Mutating a nanobody against CutA

The target is the divalent-cation tolerance protein CutA from Sphingomonas: MIALVQVTFPDRETAERIGRAAVEARLAACCNLLGQCRSIYRWRNEVETADEVVAQFKTSSIRARRLVEHLTALHPYELPAIETWEAAAAPAVEEWVALETS

The starting binder is a nanobody of 123 residues: EVQLVESGGGVVQPGGSLRLSCAASGFSIRNYVVYWYRQAAGIERELIASINTGGITFYVDSVKGRFTISRDNSENTMYLQMNSLRAEDTGLYYCAAQPQRRSPSDTDSDFYWGQGTLVTVSS

The site combines helices, strands and loops. At the start, the nanobody's V33, Y35, L47 and F58 gather around the target's helical L74. Its third binding loop, CDR3, runs along the target's P76, Y77 and E78, reaches the strand residues Y41, W43 and E48, and lays its own F111 against the target's R17.

Numbering is sequential along each chain and follows no antibody scheme. All structures and effects on binding here are computational predictions, not measurements. Each step mutates the parent sequence, meaning the best design so far.

1. Q: I need a binder at least as good as the starting sequence. Does the variant with I56Q, Q98D and P99K clear that bar? A: Yes, it is predicted to surpass it, and becomes the parent sequence. In CDR3, Q98 hydrogen-bonds to the target's T14 and rests on P76, whereas the negative D98 forms a salt bridge with R17. In CDR2, Q56 sits more loosely than isoleucine by the target's A73, and K99, like the proline, only grazes P76. The binder's R102 also gains a backbone hydrogen bond to the target's W43. The new charge pair is a plausible cause, though no mutation is isolated.

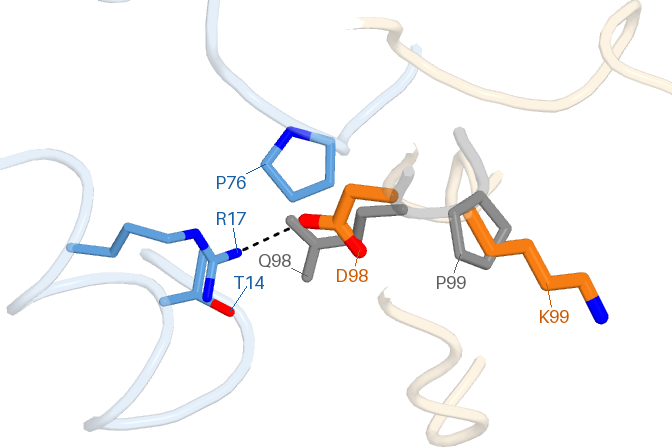
Q98D and P99K near the target's T14, R17 and P76, with old side chains gray, new ones orange and target residues blue. Throughout, dashed lines are the polar contacts of just the one model drawn; the text counts only contacts that most of the models share.

2. Q: The claim is that Y35L with D98E improves on the parent sequence. Agree or disagree? A: Disagree; it is predicted to bind worse. In CDR1, leucine keeps the contact with the target's L74 but lacks tyrosine's hydroxyl and loses the hydrogen bond to that backbone. E98 still pairs with the target's R17 and also leans on P76. Elsewhere, the binder's F58 meets the target's E69, and its E44 comes near the like-charged E24. Either mutation could be responsible.

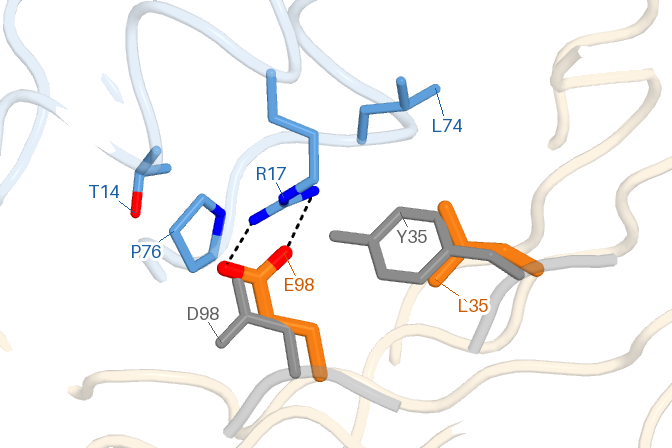
D98E and Y35L with the target's T14, R17, L74 and P76.

3. Q: What is the impact of S109N on binding strength? A: Predicted strength is about the same, and the parent sequence stays. Both small polar side chains at this CDR3 position only brush the target's D11. The backbone hydrogen bond from the binder's R102 to the target's W43 disappears, which suggests that it contributes little.

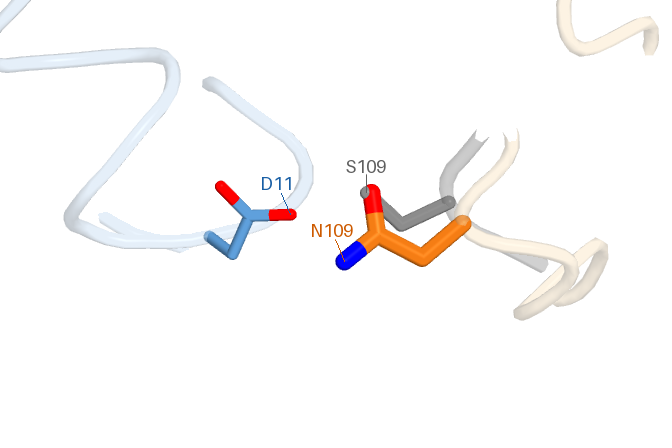
S109N beside the target's D11.

4. Q: Does S50M with R101L at least match the parent sequence? A: No, it is predicted to fall far short. In the parent, R101 of CDR3 lies against the target's P10 and Y77, forms a salt bridge with D11, and bonds backbone to backbone with P76 and E78. S50 of CDR2 just reaches the target's A73 and L74. The variant cannot be placed reliably, so its contacts are unknown. Losing arginine's charge and reach is a likely cause, but the bulkier methionine may contribute.

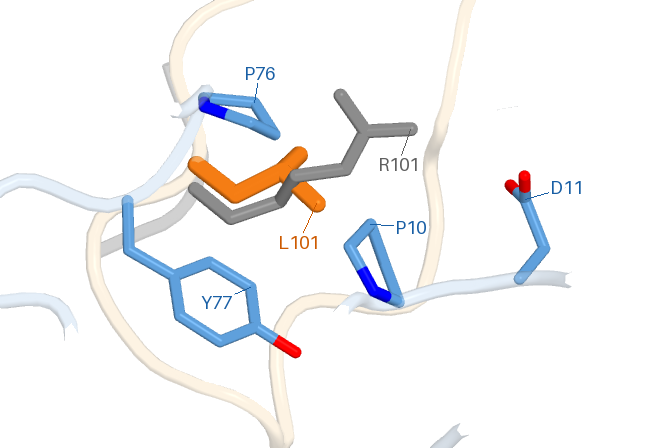
R101L among the target's P10, D11, P76 and Y77.

5. Q: Suppose F111E is said to make a better binder. Do you agree? A: Disagree; predicted binding is far worse. The F111 ring in CDR3 rests against the target's R17. Glutamate might seem a natural partner for arginine, yet the variant has no dependable bound arrangement. As this mutation comes alone, it suggests that a broad, flat ring provides something here that an opposite charge cannot replace.

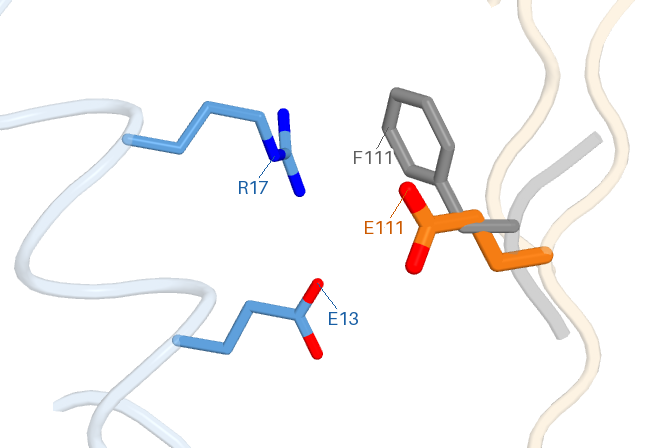
F111E near the target's E13 and R17.

6. Q: How do K99P and R101E together affect binding strength? A: Predicted strength drops sharply. K99P restores the starting proline at a position that only skims the target's P76. R101E reverses the charge that pairs with the target's D11, so repulsion between acids is a reasonable suspect. The variant's placement is too uncertain to confirm this.

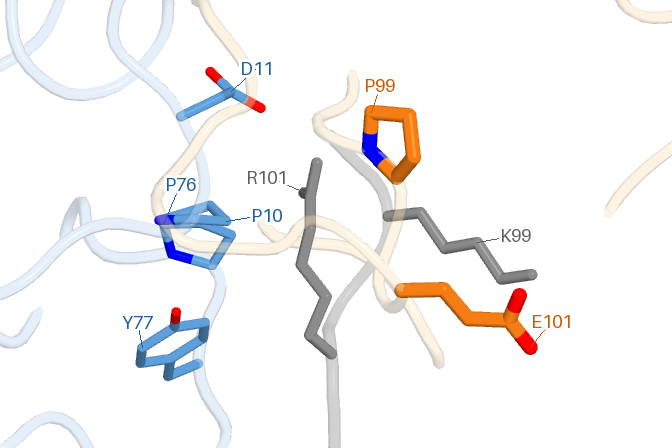
R101E and K99P, overlaid on the parent's pose, with the target's P10, D11, P76 and Y77.

7. Q: I need to keep at least the parent sequence's binding. Does S50R with R101S manage that? A: No, it is computed to be far worse, with no trustworthy bound position. Serine at 101 is too short to reproduce arginine's contacts with the target's P10 and Y77, and has no charge for D11. The new arginine at 50, a position near the target's A73 and L74, does not compensate and may do harm of its own.

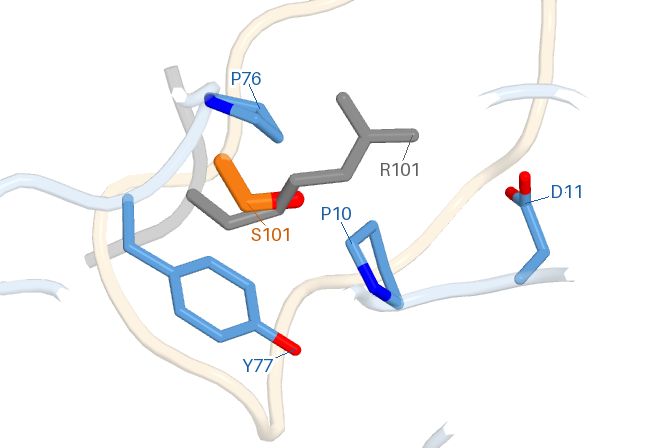
R101S with the target's P10, D11, P76 and Y77.

8. Q: The claim is that Q56H beats the parent sequence. Agree or disagree? A: Disagree; predicted binding is about equal, and Q56 stays. Glutamine lightly contacts the target's T72 and A73, and histidine just brushes A73. This CDR2 position seems to lie at the rim, where neither side chain does much.

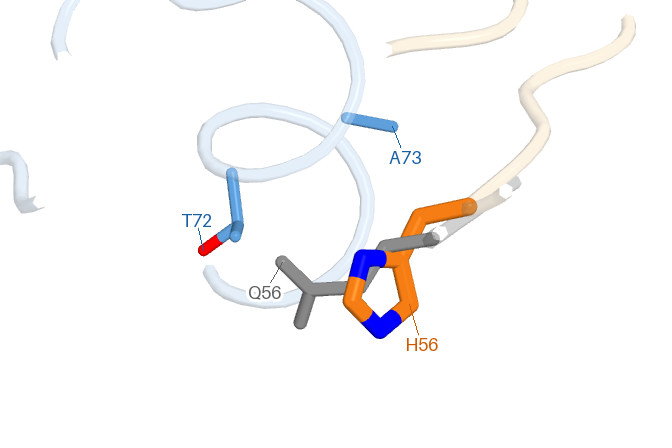
Q56H beside the target's T72 and A73.

9. Q: What do G54R and Q100I do to binding strength? A: Predicted strength increases, and both join the parent sequence. In CDR2, G54 has no lasting contact, while the long R54 reaches the backbone of the target's E78 with a hydrogen bond. In CDR3, Q100 lies against E78 alone, whereas the nonpolar I100 covers P76, Y77 and E78. The binder's R102 loses its backbone bond to W43. Either mutation, or both, may improve the grip on this target loop.

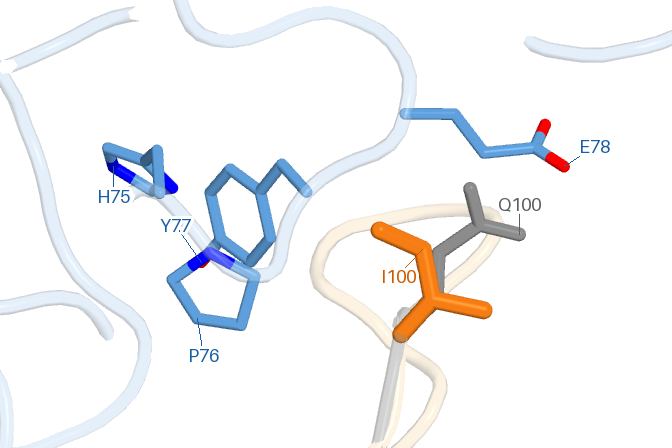
Q100I along the target's H75, P76, Y77 and E78.

10. Q: Is R101F with S103W at least as good as the new parent sequence? A: No, the prediction is far worse and gives no reliable complex. Phenylalanine offers a nonpolar surface but cannot keep R101's salt bridge to the target's D11. Nearby in CDR3, S103 sits against the target's W43 and hydrogen-bonds to E48, where tryptophan may be too large. The two effects cannot be separated.

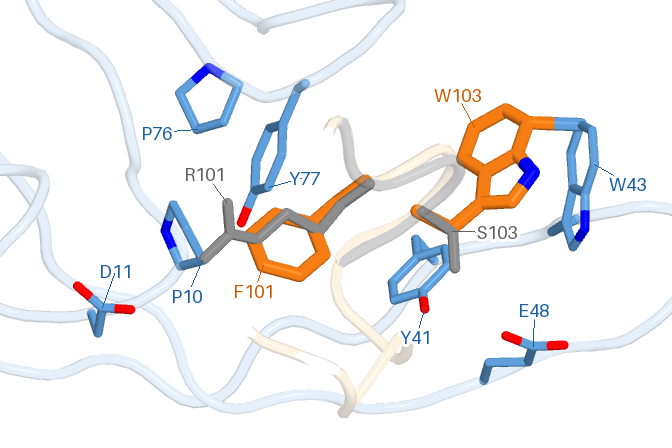
R101F and S103W with the target's P10, D11, Y41, W43, E48, P76 and Y77.

11. Q: Would you agree that S28A makes a better binder? A: No; it is expected to bind about equally, and is not kept. Neither serine nor alanine at this CDR1 position keeps in contact with the target, so removing the hydroxyl appears to leave the interface alone.

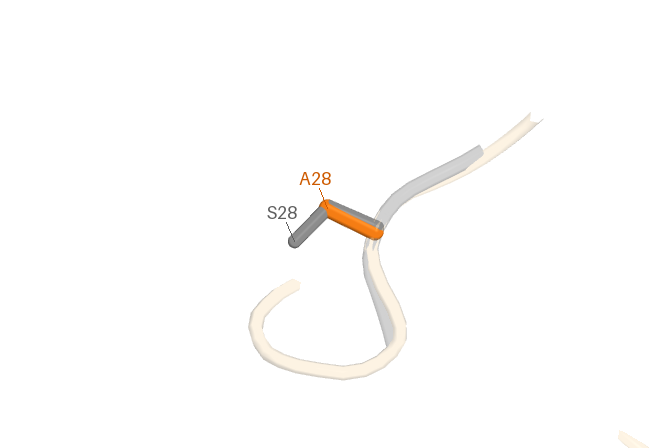
S28A, with no target residue close enough to be drawn.

12. Q: What is the effect of R102L on binding strength? A: Modelled strength decreases. R102 in CDR3 lies against the target's E78 and forms a salt bridge with it, though it is also near the positive R44. Leucine keeps the contact with E78 and removes both charge interactions. The lost attraction apparently outweighs any relief from repulsion.

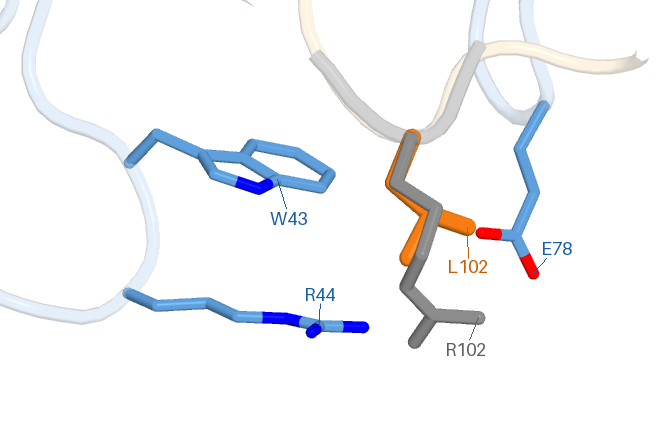
R102L near the target's W43, R44 and E78.

13. Q: Does R54Y with F111N reach the bar set by the parent sequence? A: No, it is predicted to miss by a wide margin. Y54 only grazes the target's E78, without arginine's hydrogen bond to its backbone. The small, polar N111 gives up the ring's contact with the target's R17, and the binder's D98 slips off P76. This fits the lesson of step 5, although R54Y may share the blame.

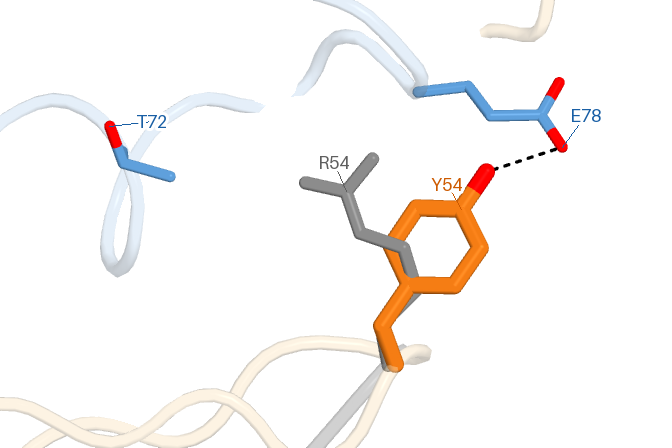
R54Y with the target's T72 and E78.

14. Q: The claim is that Y35R, Y59N and F111H together improve binding. Agree or disagree? A: Disagree; computed binding is far worse. R35 keeps tyrosine's contacts with the target's L74 but brings a positive charge near R17. N59 in CDR2 preserves a backbone hydrogen bond to the target's R66, while H111 loses hold of R17. Elsewhere, the binder's S50 bonds to the A73 backbone, its K64 meets R66, and its D98 leaves P76. Repulsion at 35 and lost contact at 111 are both plausible causes.

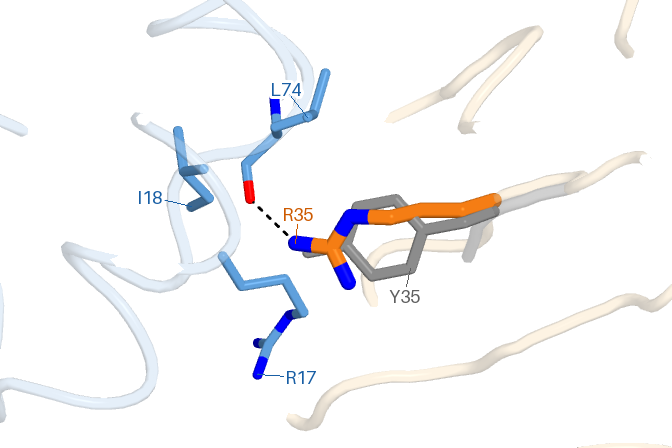
Y35R near the target's R17, I18 and L74.

15. Q: How does binding strength respond to V33I with D98E? A: It is predicted to fall steeply. In CDR1, V33 rests on the target's L74, but the larger I33 meets P76 instead. E98 keeps the salt bridge to R17 and loses P76. The binder's L47, S50 and F58 also lose contact with the target's A21, L74 and R66, respectively. Slightly longer side chains may shift the whole fit. D98E also appears in step 2, but is never tested alone.

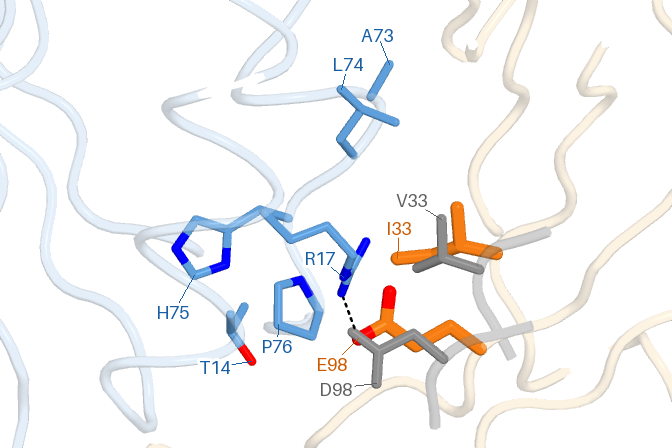
V33I and D98E with the target's T14, R17, A73, L74, H75 and P76.

16. Q: I need a binder no worse than the parent sequence. Does Y35S qualify? A: Yes, it is predicted to do better, and becomes the parent sequence. Serine gives up tyrosine's hydrogen bond to the target's L74 backbone and hardly reaches that residue, and the binder's F58 loses L74 too. Meanwhile, its S50 gains a hydrogen bond to the target's A73 backbone. The direct losses do not explain the gain; perhaps a small residue lets its neighbors settle better against the helix.

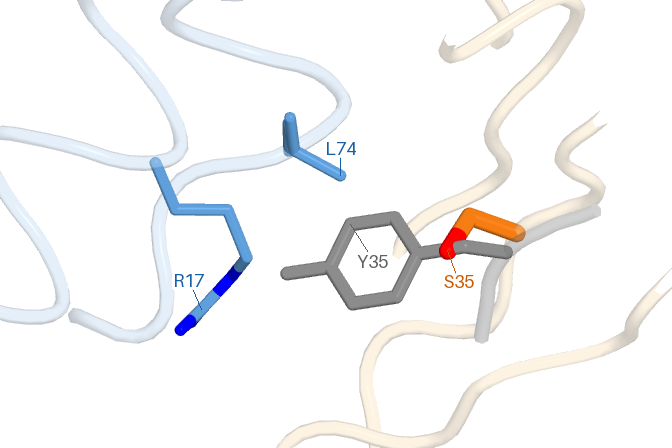
Y35S beside the target's R17 and L74.

17. Q: Suppose F58R with R101G is said to beat this parent sequence. Do you agree? A: Disagree; it is predicted to bind far worse, and its position on the target is unresolved. F58 in CDR2 spreads across the target's L27, R66, E69 and H70, where a flexible, charged arginine may fit poorly. Glycine at 101 removes the side chain serving P10, D11 and Y77, and may loosen CDR3. Either change could be costly.

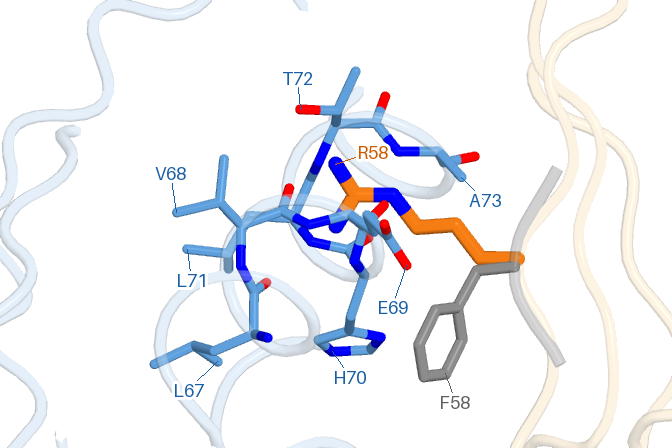
F58R, overlaid on the parent's pose, with target residues L67 through A73.

18. Q: What impact does S35I have on binding strength? A: Predicted strength decreases, so S35 stays. Isoleucine makes fuller contact with the target's L74, but the binder's S50 loses its hydrogen bond to the A73 backbone. This supports the inference that bulk at 35 hinders the neighboring fit. That bond alone is no guarantee, since the variant in step 14 has it too.

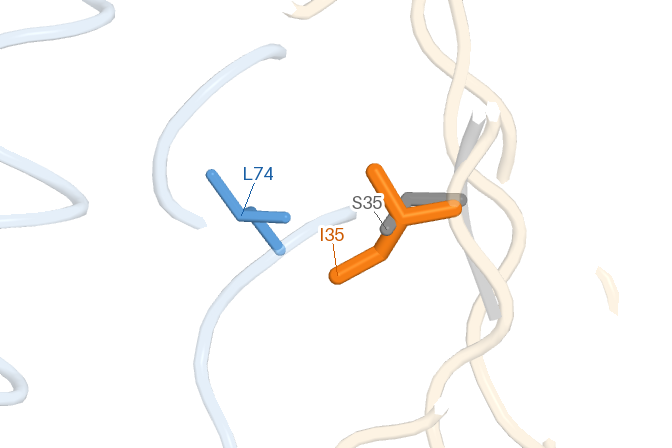
S35I beside the target's L74.

The best design overall carries Y35S, G54R, I56Q, Q98D, P99K and Q100I. It is predicted to bind far better than the start, with a confidently modelled interface.

Its sequence is: EVQLVESGGGVVQPGGSLRLSCAASGFSIRNYVVSWYRQAAGIERELIASINTRGQTFYVDSVKGRFTISRDNSENTMYLQMNSLRAEDTGLYYCAADKIRRSPSDTDSDFYWGQGTLVTVSS

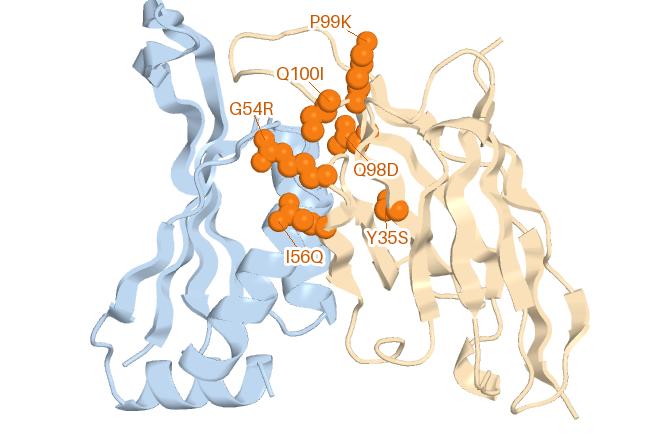
The whole final complex, with the target pale blue, the binder pale orange and side chains that differ from the start as orange spheres.

What does this target want from a binder? The predictions favor a CDR3 that meets the target's R17 with both a short acid, D98, and an aromatic ring, F111. They also favor R101, which links the target's D11 with the loop around Y77. Every variant replacing R101 fares far worse, though each carries another mutation too. R102 is preferred to leucine, even though its salt bridge to the target's E78 is not evident in the final model. The nonpolar I100 and long, basic R54 are favored as a pair, with I100 retaining clear contacts. The compact S103, P104 and S105 cover the target's strands, but none is tested alone.

Against the target's helices, the favored design keeps the nonpolar V33, L47 and F58, with a small serine at 35. Its polar S50 and N52 bond to the backbone of the target's A73 and T72, and its untested D61 pairs with R63 and R66. The swaps tried at binder positions 28 and 109, and Q56H, make little predicted difference.

The predictions argue against removing the ring at 111 or the arginines at 101 and 102, against bulk at 35 and, less certainly, against lengthening 33 or 98. A fuller contact at one position can come with weaker predicted binding, so each side chain is best judged together with what happens to its neighbors.